Target, methylated-DNA--[protein]-cysteine S-methyltransferase (possibly one domain of it): MSDVPEGTPFQMAVWAELLRIPRGEVRTYTQIAAAIGRPNATRAVANACGANPDAPRVPCHRVVRSDGGLGGYSGPGGIATKRRMLREEGADID

Starting binder, a 114-residue nanobody: QVQLVESGGGLVQAEGSLRLSCLVSGDTFEYAILGWYRQAPGKQREFVARIYDSGSTRYADSVRGRFTISKDNSKKTLYLQMGSLQPEDTAVYYCRLEFTGSYWGQGTQVTVSS

The site on the target combines a helical face (T30, Q31, A34, A35) with loops that include E25 to T28, V64 to G68 and D92 to D94. The binder meets it with all three CDRs and some framework residues. Numbering runs sequentially along each chain, not by an antibody scheme. All structures and binding outcomes here come from predicted interfaces, not from measurements. Each variant is made from the running best, initially the starting binder, and compared with it.

Q: What does Y52F do in the binder's CDR2?

A: It is predicted to be harmless but no gain, so the running best stays. Phenylalanine lies against target D67 and G68 just as tyrosine does, suggesting that the hydroxyl contributes little.

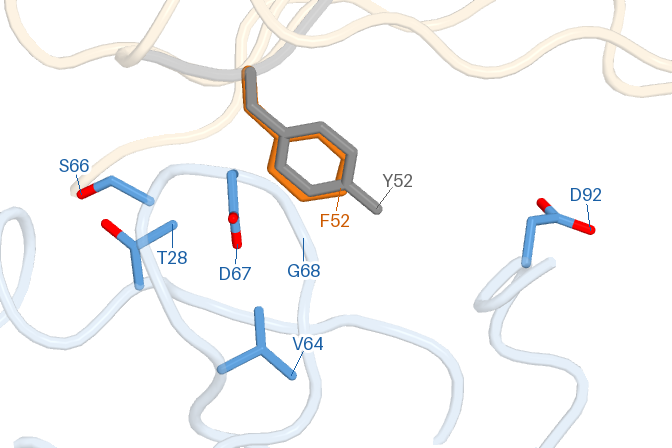
Y52F near target S66, D67 and G68, with the old side chain gray, the new one orange and target residues blue. Each close-up shows one of several predicted models, with close polar atoms joined by dashes; the discussion ignores those that don't recur across predictions.

Q: How does F99L in the binder's CDR3 fare?

A: Predicted affinity falls sharply. F99 rests on target Q31 and A34 while its backbone hydrogen-bonds to target R27. With leucine, the complex cannot be modelled reliably. Hydrophobicity alone seems insufficient against this helix.

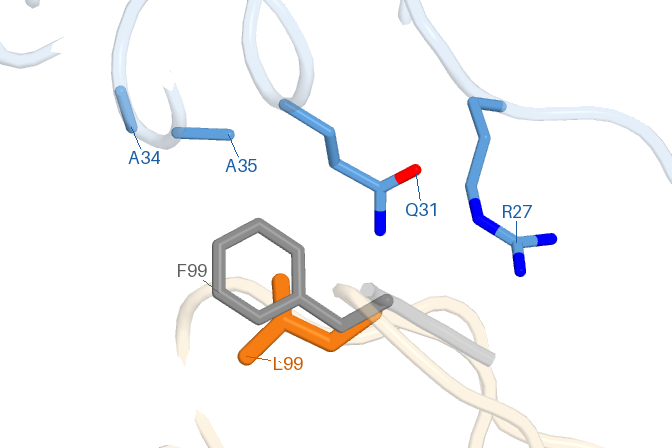
F99L with target R27, Q31, A34 and A35.

Q: What follows from R50K in CDR2?

A: Predicted affinity increases, and this variant becomes the running best. Arginine lies against target D92, forms a salt bridge with it and hydrogen-bonds to its backbone. Lysine keeps only the backbone bond in this model. Its slimmer tip may fit more easily, but the contacts do not explain the gain.

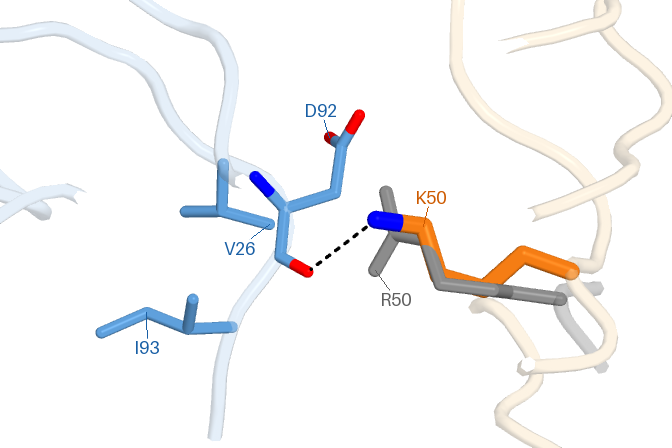
R50K with target V26, D92 and I93.

Q: How does F99I in CDR3 compare?

A: It ranks far worse. No dependable binding geometry emerges to replace the ring's contact with target Q31 and A34. A branched aliphatic side chain is probably a poor substitute for a flat aromatic face.

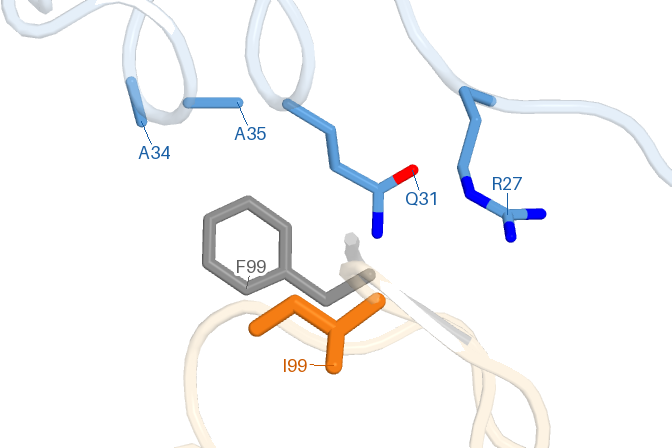
F99I beside target R27, Q31, A34 and A35.

Q: What is the effect of F99G?

A: The substitution is computed to be strongly unfavorable, and the binder's placement becomes uncertain. Glycine leaves no side chain to cover target Q31 and A34, and may also loosen the backbone that bonds to target R27.

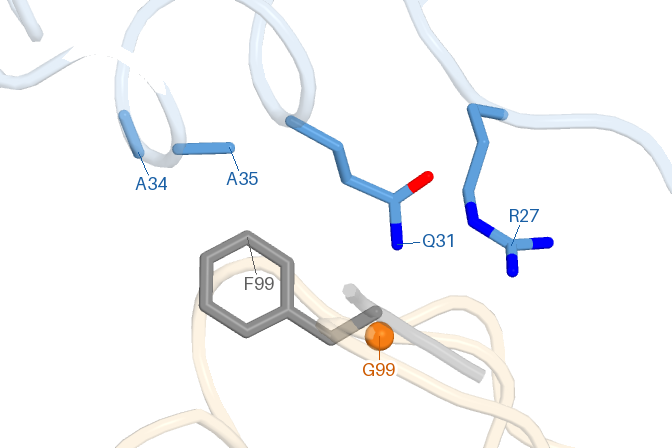
F99G and target residues R27, Q31, A34 and A35.

Q: And F99Y?

A: Predicted affinity decreases. Tyrosine preserves both the backbone bond to target R27 and the contact with target Q31 and A34, so the contacts leave the drop unexplained. The added hydroxyl may be awkward to accommodate against the helix.

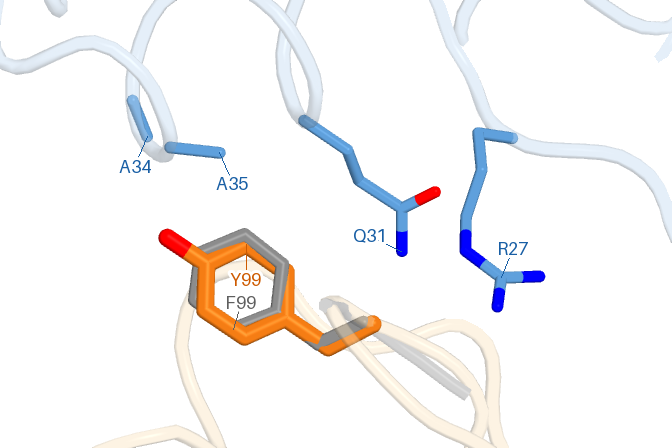
F99Y near target R27, Q31, A34 and A35.

Q: What happens with F99A?

A: It is predicted to be very harmful. The backbone bond to target R27 survives, but alanine does not reach target Q31 or A34. Binder Y31 also loses target T30 and A34, although binder R58 gains contact with target D94. The ring at 99 thus appears to help seat CDR1 as well.

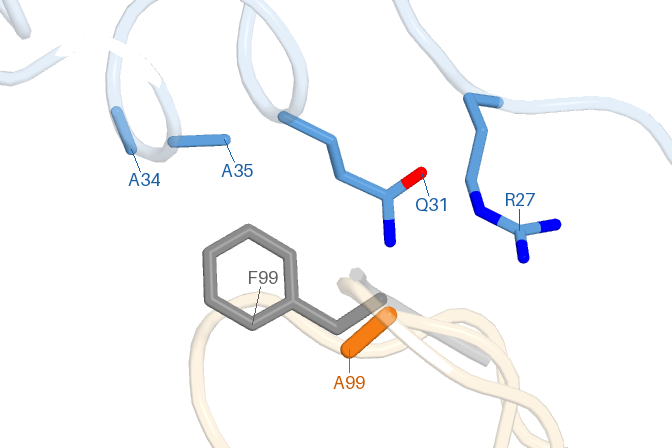
F99A alongside target R27, Q31, A34 and A35.

Q: How does K50V in CDR2 fare?

A: The variant ranks worse. Lysine hydrogen-bonds to the backbone of target D92, whereas valine, short and nonpolar, makes no lasting contact with the target. Binder R58 takes up a bond to that backbone but gives up its salt bridge with target D94. This acidic stretch seems to suit a long, positive side chain at 50.

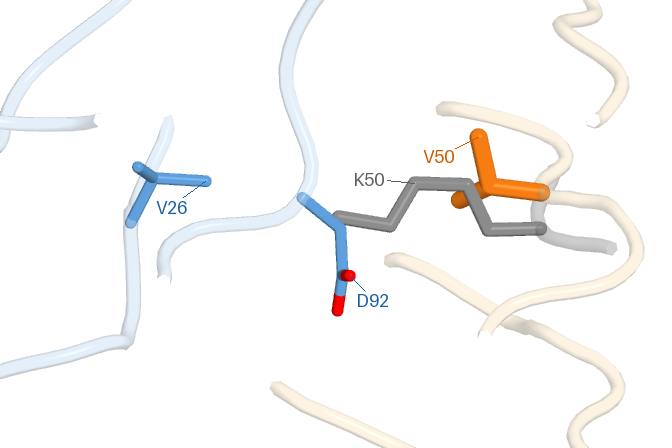
K50V with target V26 and D92.

Q: What does R96Q do in CDR3?

A: Predicted affinity drops steeply. Arginine forms a salt bridge with target E25, and with neutral glutamine the model finds no convincing arrangement of the complex. The charge pair is probably an anchor for CDR3.

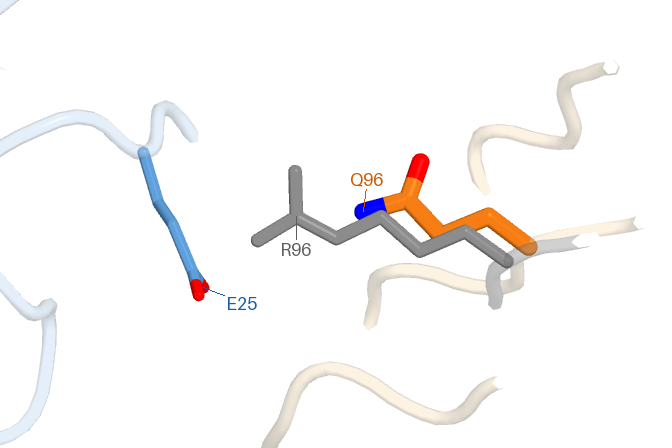
R96Q with target E25.

Q: What follows from S54N in CDR2?

A: It is computed to be unfavorable. Serine hydrogen-bonds to the backbone of target S66 through both its own backbone and its side chain. Asparagine touches target S66 and D67 but loses those bonds, and binder R58's salt bridge with target D94 becomes a simple contact. The close approach probably needs serine's compact hydroxyl.

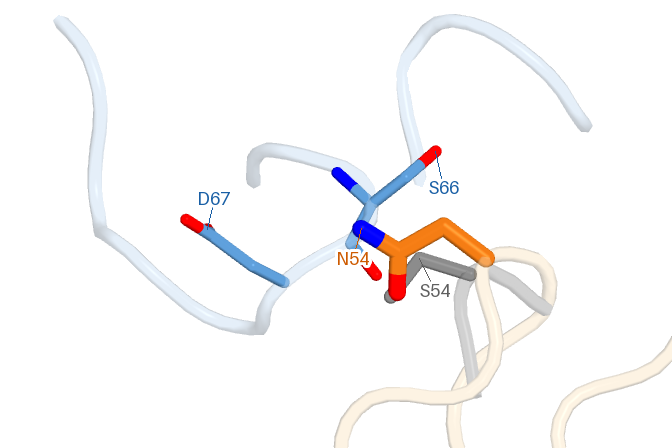
S54N beside target S66 and D67.

Q: How does S102K in CDR3 compare?

A: It ranks much worse. Serine only grazes target E25 and R27, yet with lysine no trustworthy complex is predicted. A positive charge might seem suited to target E25, but it could crowd target R27 or binder R96. The old contacts are too slight to settle the cause.

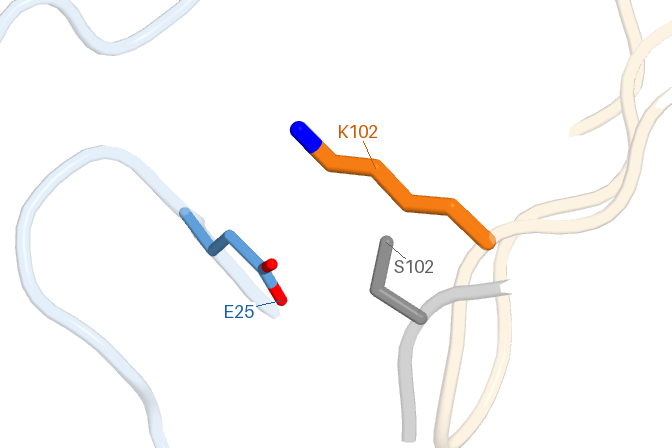
S102K with target E25.

Q: What is the effect of I33N in CDR1?

A: Predicted affinity falls a long way. Isoleucine sits against target T28 and Q31, and the asparagine variant has no well-defined docking position. A polar amide is likely costly to bury where a hydrocarbon side chain fitted.

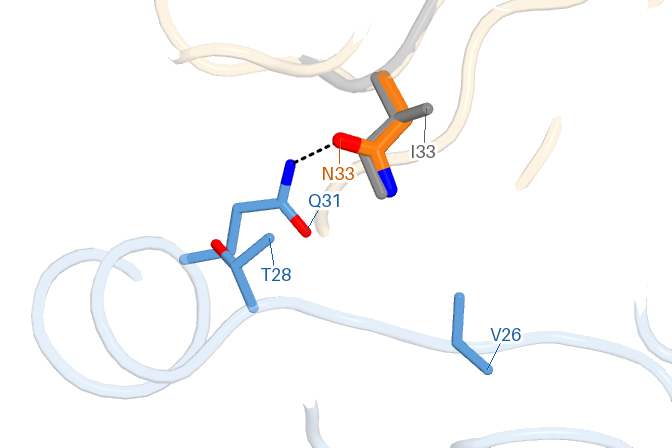
I33N near target V26, T28 and Q31.

Q: What happens with G101P in CDR3?

A: It is predicted to be harmful. Glycine brushes target R27, while proline has no persistent target contact. Binder I33, R58 and T100 gain contacts with target V26, D94 and E17, respectively. However, binder E98 loses its salt bridge with target R27, binder F99 leaves target A34, and binder Y31 leaves target T30. Proline's rigid backbone probably reshapes the loop.

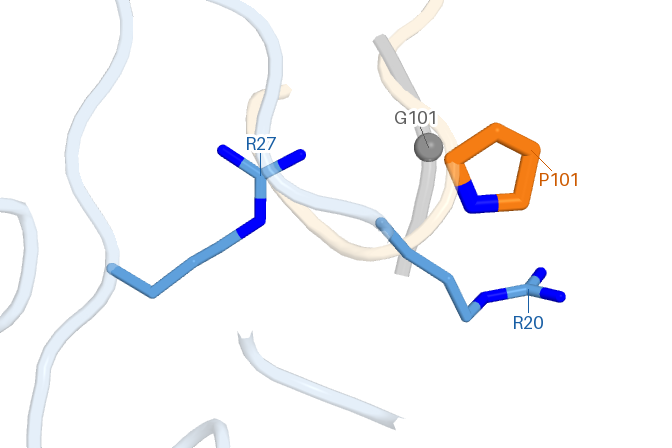
G101P with target R20 and R27.

Q: How does Y31E in CDR1 fare?

A: Predicted affinity decreases. The backbone bond to target Q31 remains, but glutamate does not reproduce tyrosine's contact with target T30 and A34, and binder F99 also slips off A34. These small, uncharged helix residues seem better covered by a ring than by a carboxylate.

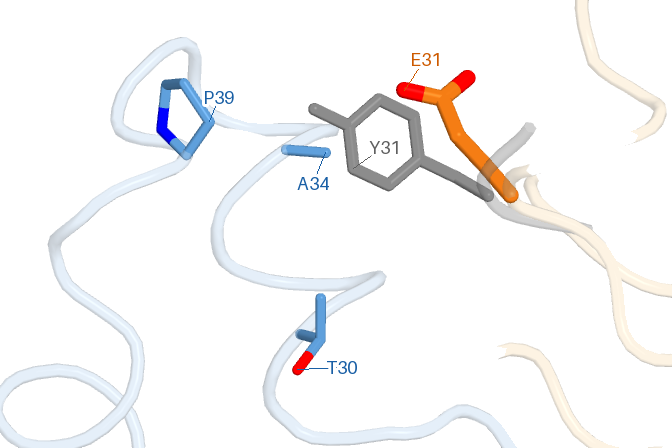
Y31E beside target T30, A34 and P39.

Q: What does E98T do in CDR3?

A: Predicted affinity rises, and the variant replaces the running best, keeping K50. Glutamate forms a salt bridge with target R27 but also sits near the like charge of target E25. Threonine rests against R27 instead and retains the backbone bond to target Q31, while binder T100 gains a backbone bond to R27. Relief of repulsion and the new contacts plausibly outweigh the lost salt bridge.

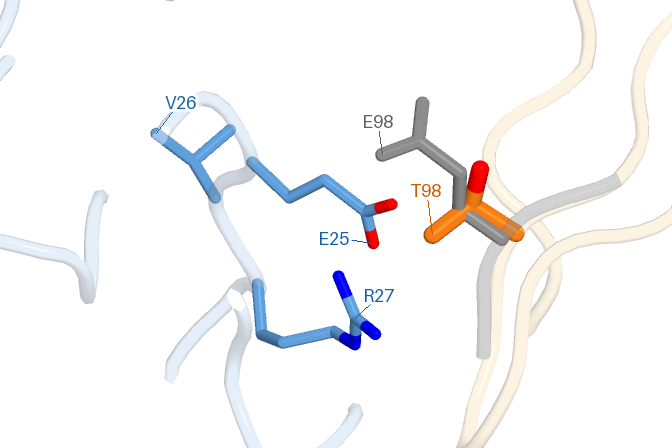
E98T with target E25, V26 and R27.

Q: What follows from Y52W in CDR2?

A: It is computed to be favorable and joins K50 and T98 in the running best. Tyrosine here touches target S66, D67 and G68. Tryptophan keeps these and extends to target V26, T28 and V64, though binder I33 loses T28. Since removing the hydroxyl made little difference earlier, the gain probably comes from the larger ring filling space between the target's loops.

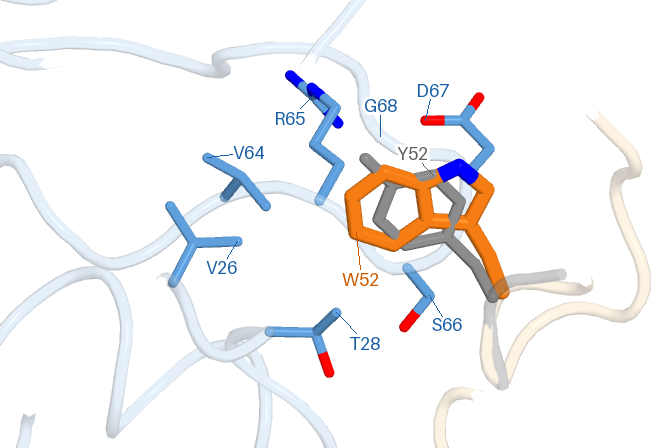
Y52W among target V26, T28, V64, R65, S66, D67 and G68.

Q: How does D53I in CDR2 compare?

A: The variant ranks far worse. Aspartate hydrogen-bonds to target T28 and lies against T28 and S66. Isoleucine touches target T28 and Q31 and makes a backbone bond with target S66, but cannot supply the side-chain bond. Binder I33 regains target T28 while binder W52 loses it, and binder Y31 loses target T30 and A34. The polar link seems to keep the neighboring rings in place.

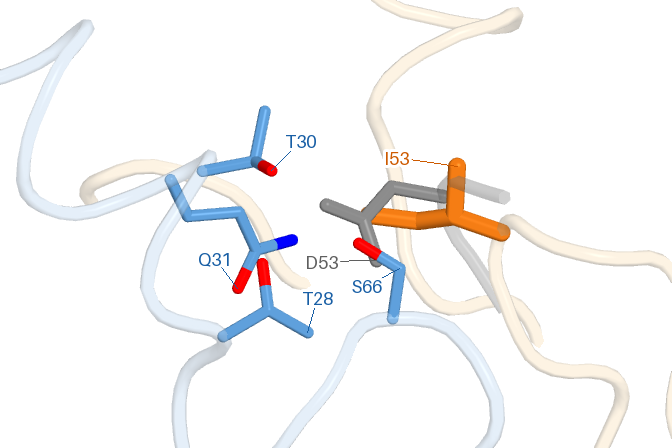
D53I with target T28, T30, Q31 and S66.

Q: What is the effect of F99H in CDR3?

A: Predicted affinity falls. Phenylalanine now covers target Q31, A34 and A35, whereas histidine keeps only the backbone bond to target R27. Binder Y31 again loses target T30 and A34. Histidine and tyrosine cost less than the nonaromatic replacements, suggesting that a ring matters and a nonpolar one fits best.

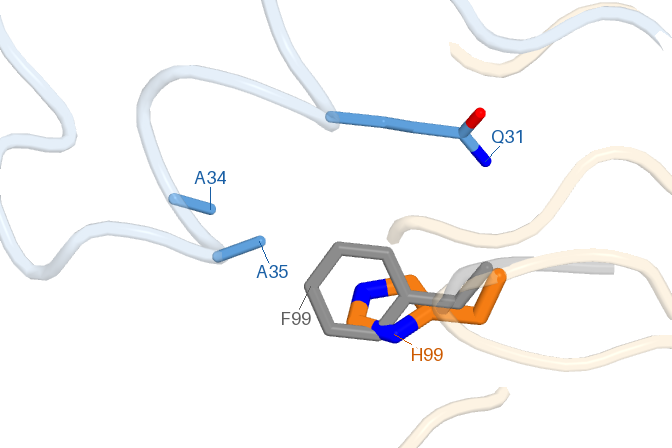
F99H near target Q31, A34 and A35.

Q: What happens with T98D in CDR3?

A: It is computed to be unfavorable. Aspartate keeps the backbone bond to target Q31 but loses threonine's contact with target R27 and puts negative charge back near target E25. Binder T100's bond to R27 disappears, although binder S102 gains one to E25. Both acidic residues at 98 rank below threonine, consistent with repulsion from E25.

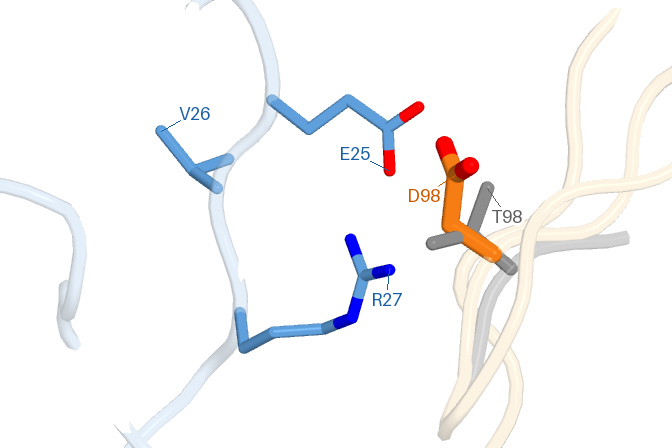
T98D beside target E25, V26 and R27.

The best design overall carries R50K, E98T and Y52W. It ranks far better than the starting binder, and its interface is predicted with confidence.

Final binder: QVQLVESGGGLVQAEGSLRLSCLVSGDTFEYAILGWYRQAPGKQREFVAKIWDSGSTRYADSVRGRFTISKDNSKKTLYLQMGSLQPEDTAVYYCRLTFTGSYWGQGTQVTVSS

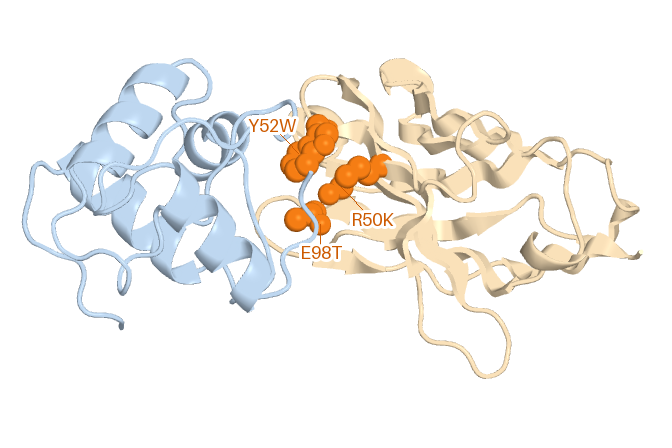
The whole final complex, with the target pale blue, the binder pale orange and side chains that differ from the start as orange spheres.

On the target's helical face, the predictions favor aromatic and nonpolar cover: binder F99 over Q31, A34 and A35, binder Y31 over T30 and A34, and binder I33 against Q31. Every replacement tried for F99 ranks worse, as do glutamate at 31 and asparagine at 33. Between the target's V26 to T28 and V64 to G68 loops, they favor a large ring, binder W52, followed by the small hydrogen-bonding side chains of binder D53 and S54.

The target's acidic residues are best met, in these models, by positive charge in specific places. Binder R96 pairs with target E25, and binder K50 reaches target D92, forming a salt bridge as well as the backbone bond in the final complex. Binder 98, also near target E25, does best with neutral threonine. The predictions argue against an acid at binder 98, a branched hydrophobic residue at 50 or 53, and proline or lysine in place of the small G101 and S102, respectively, even though those positions hardly touch the target.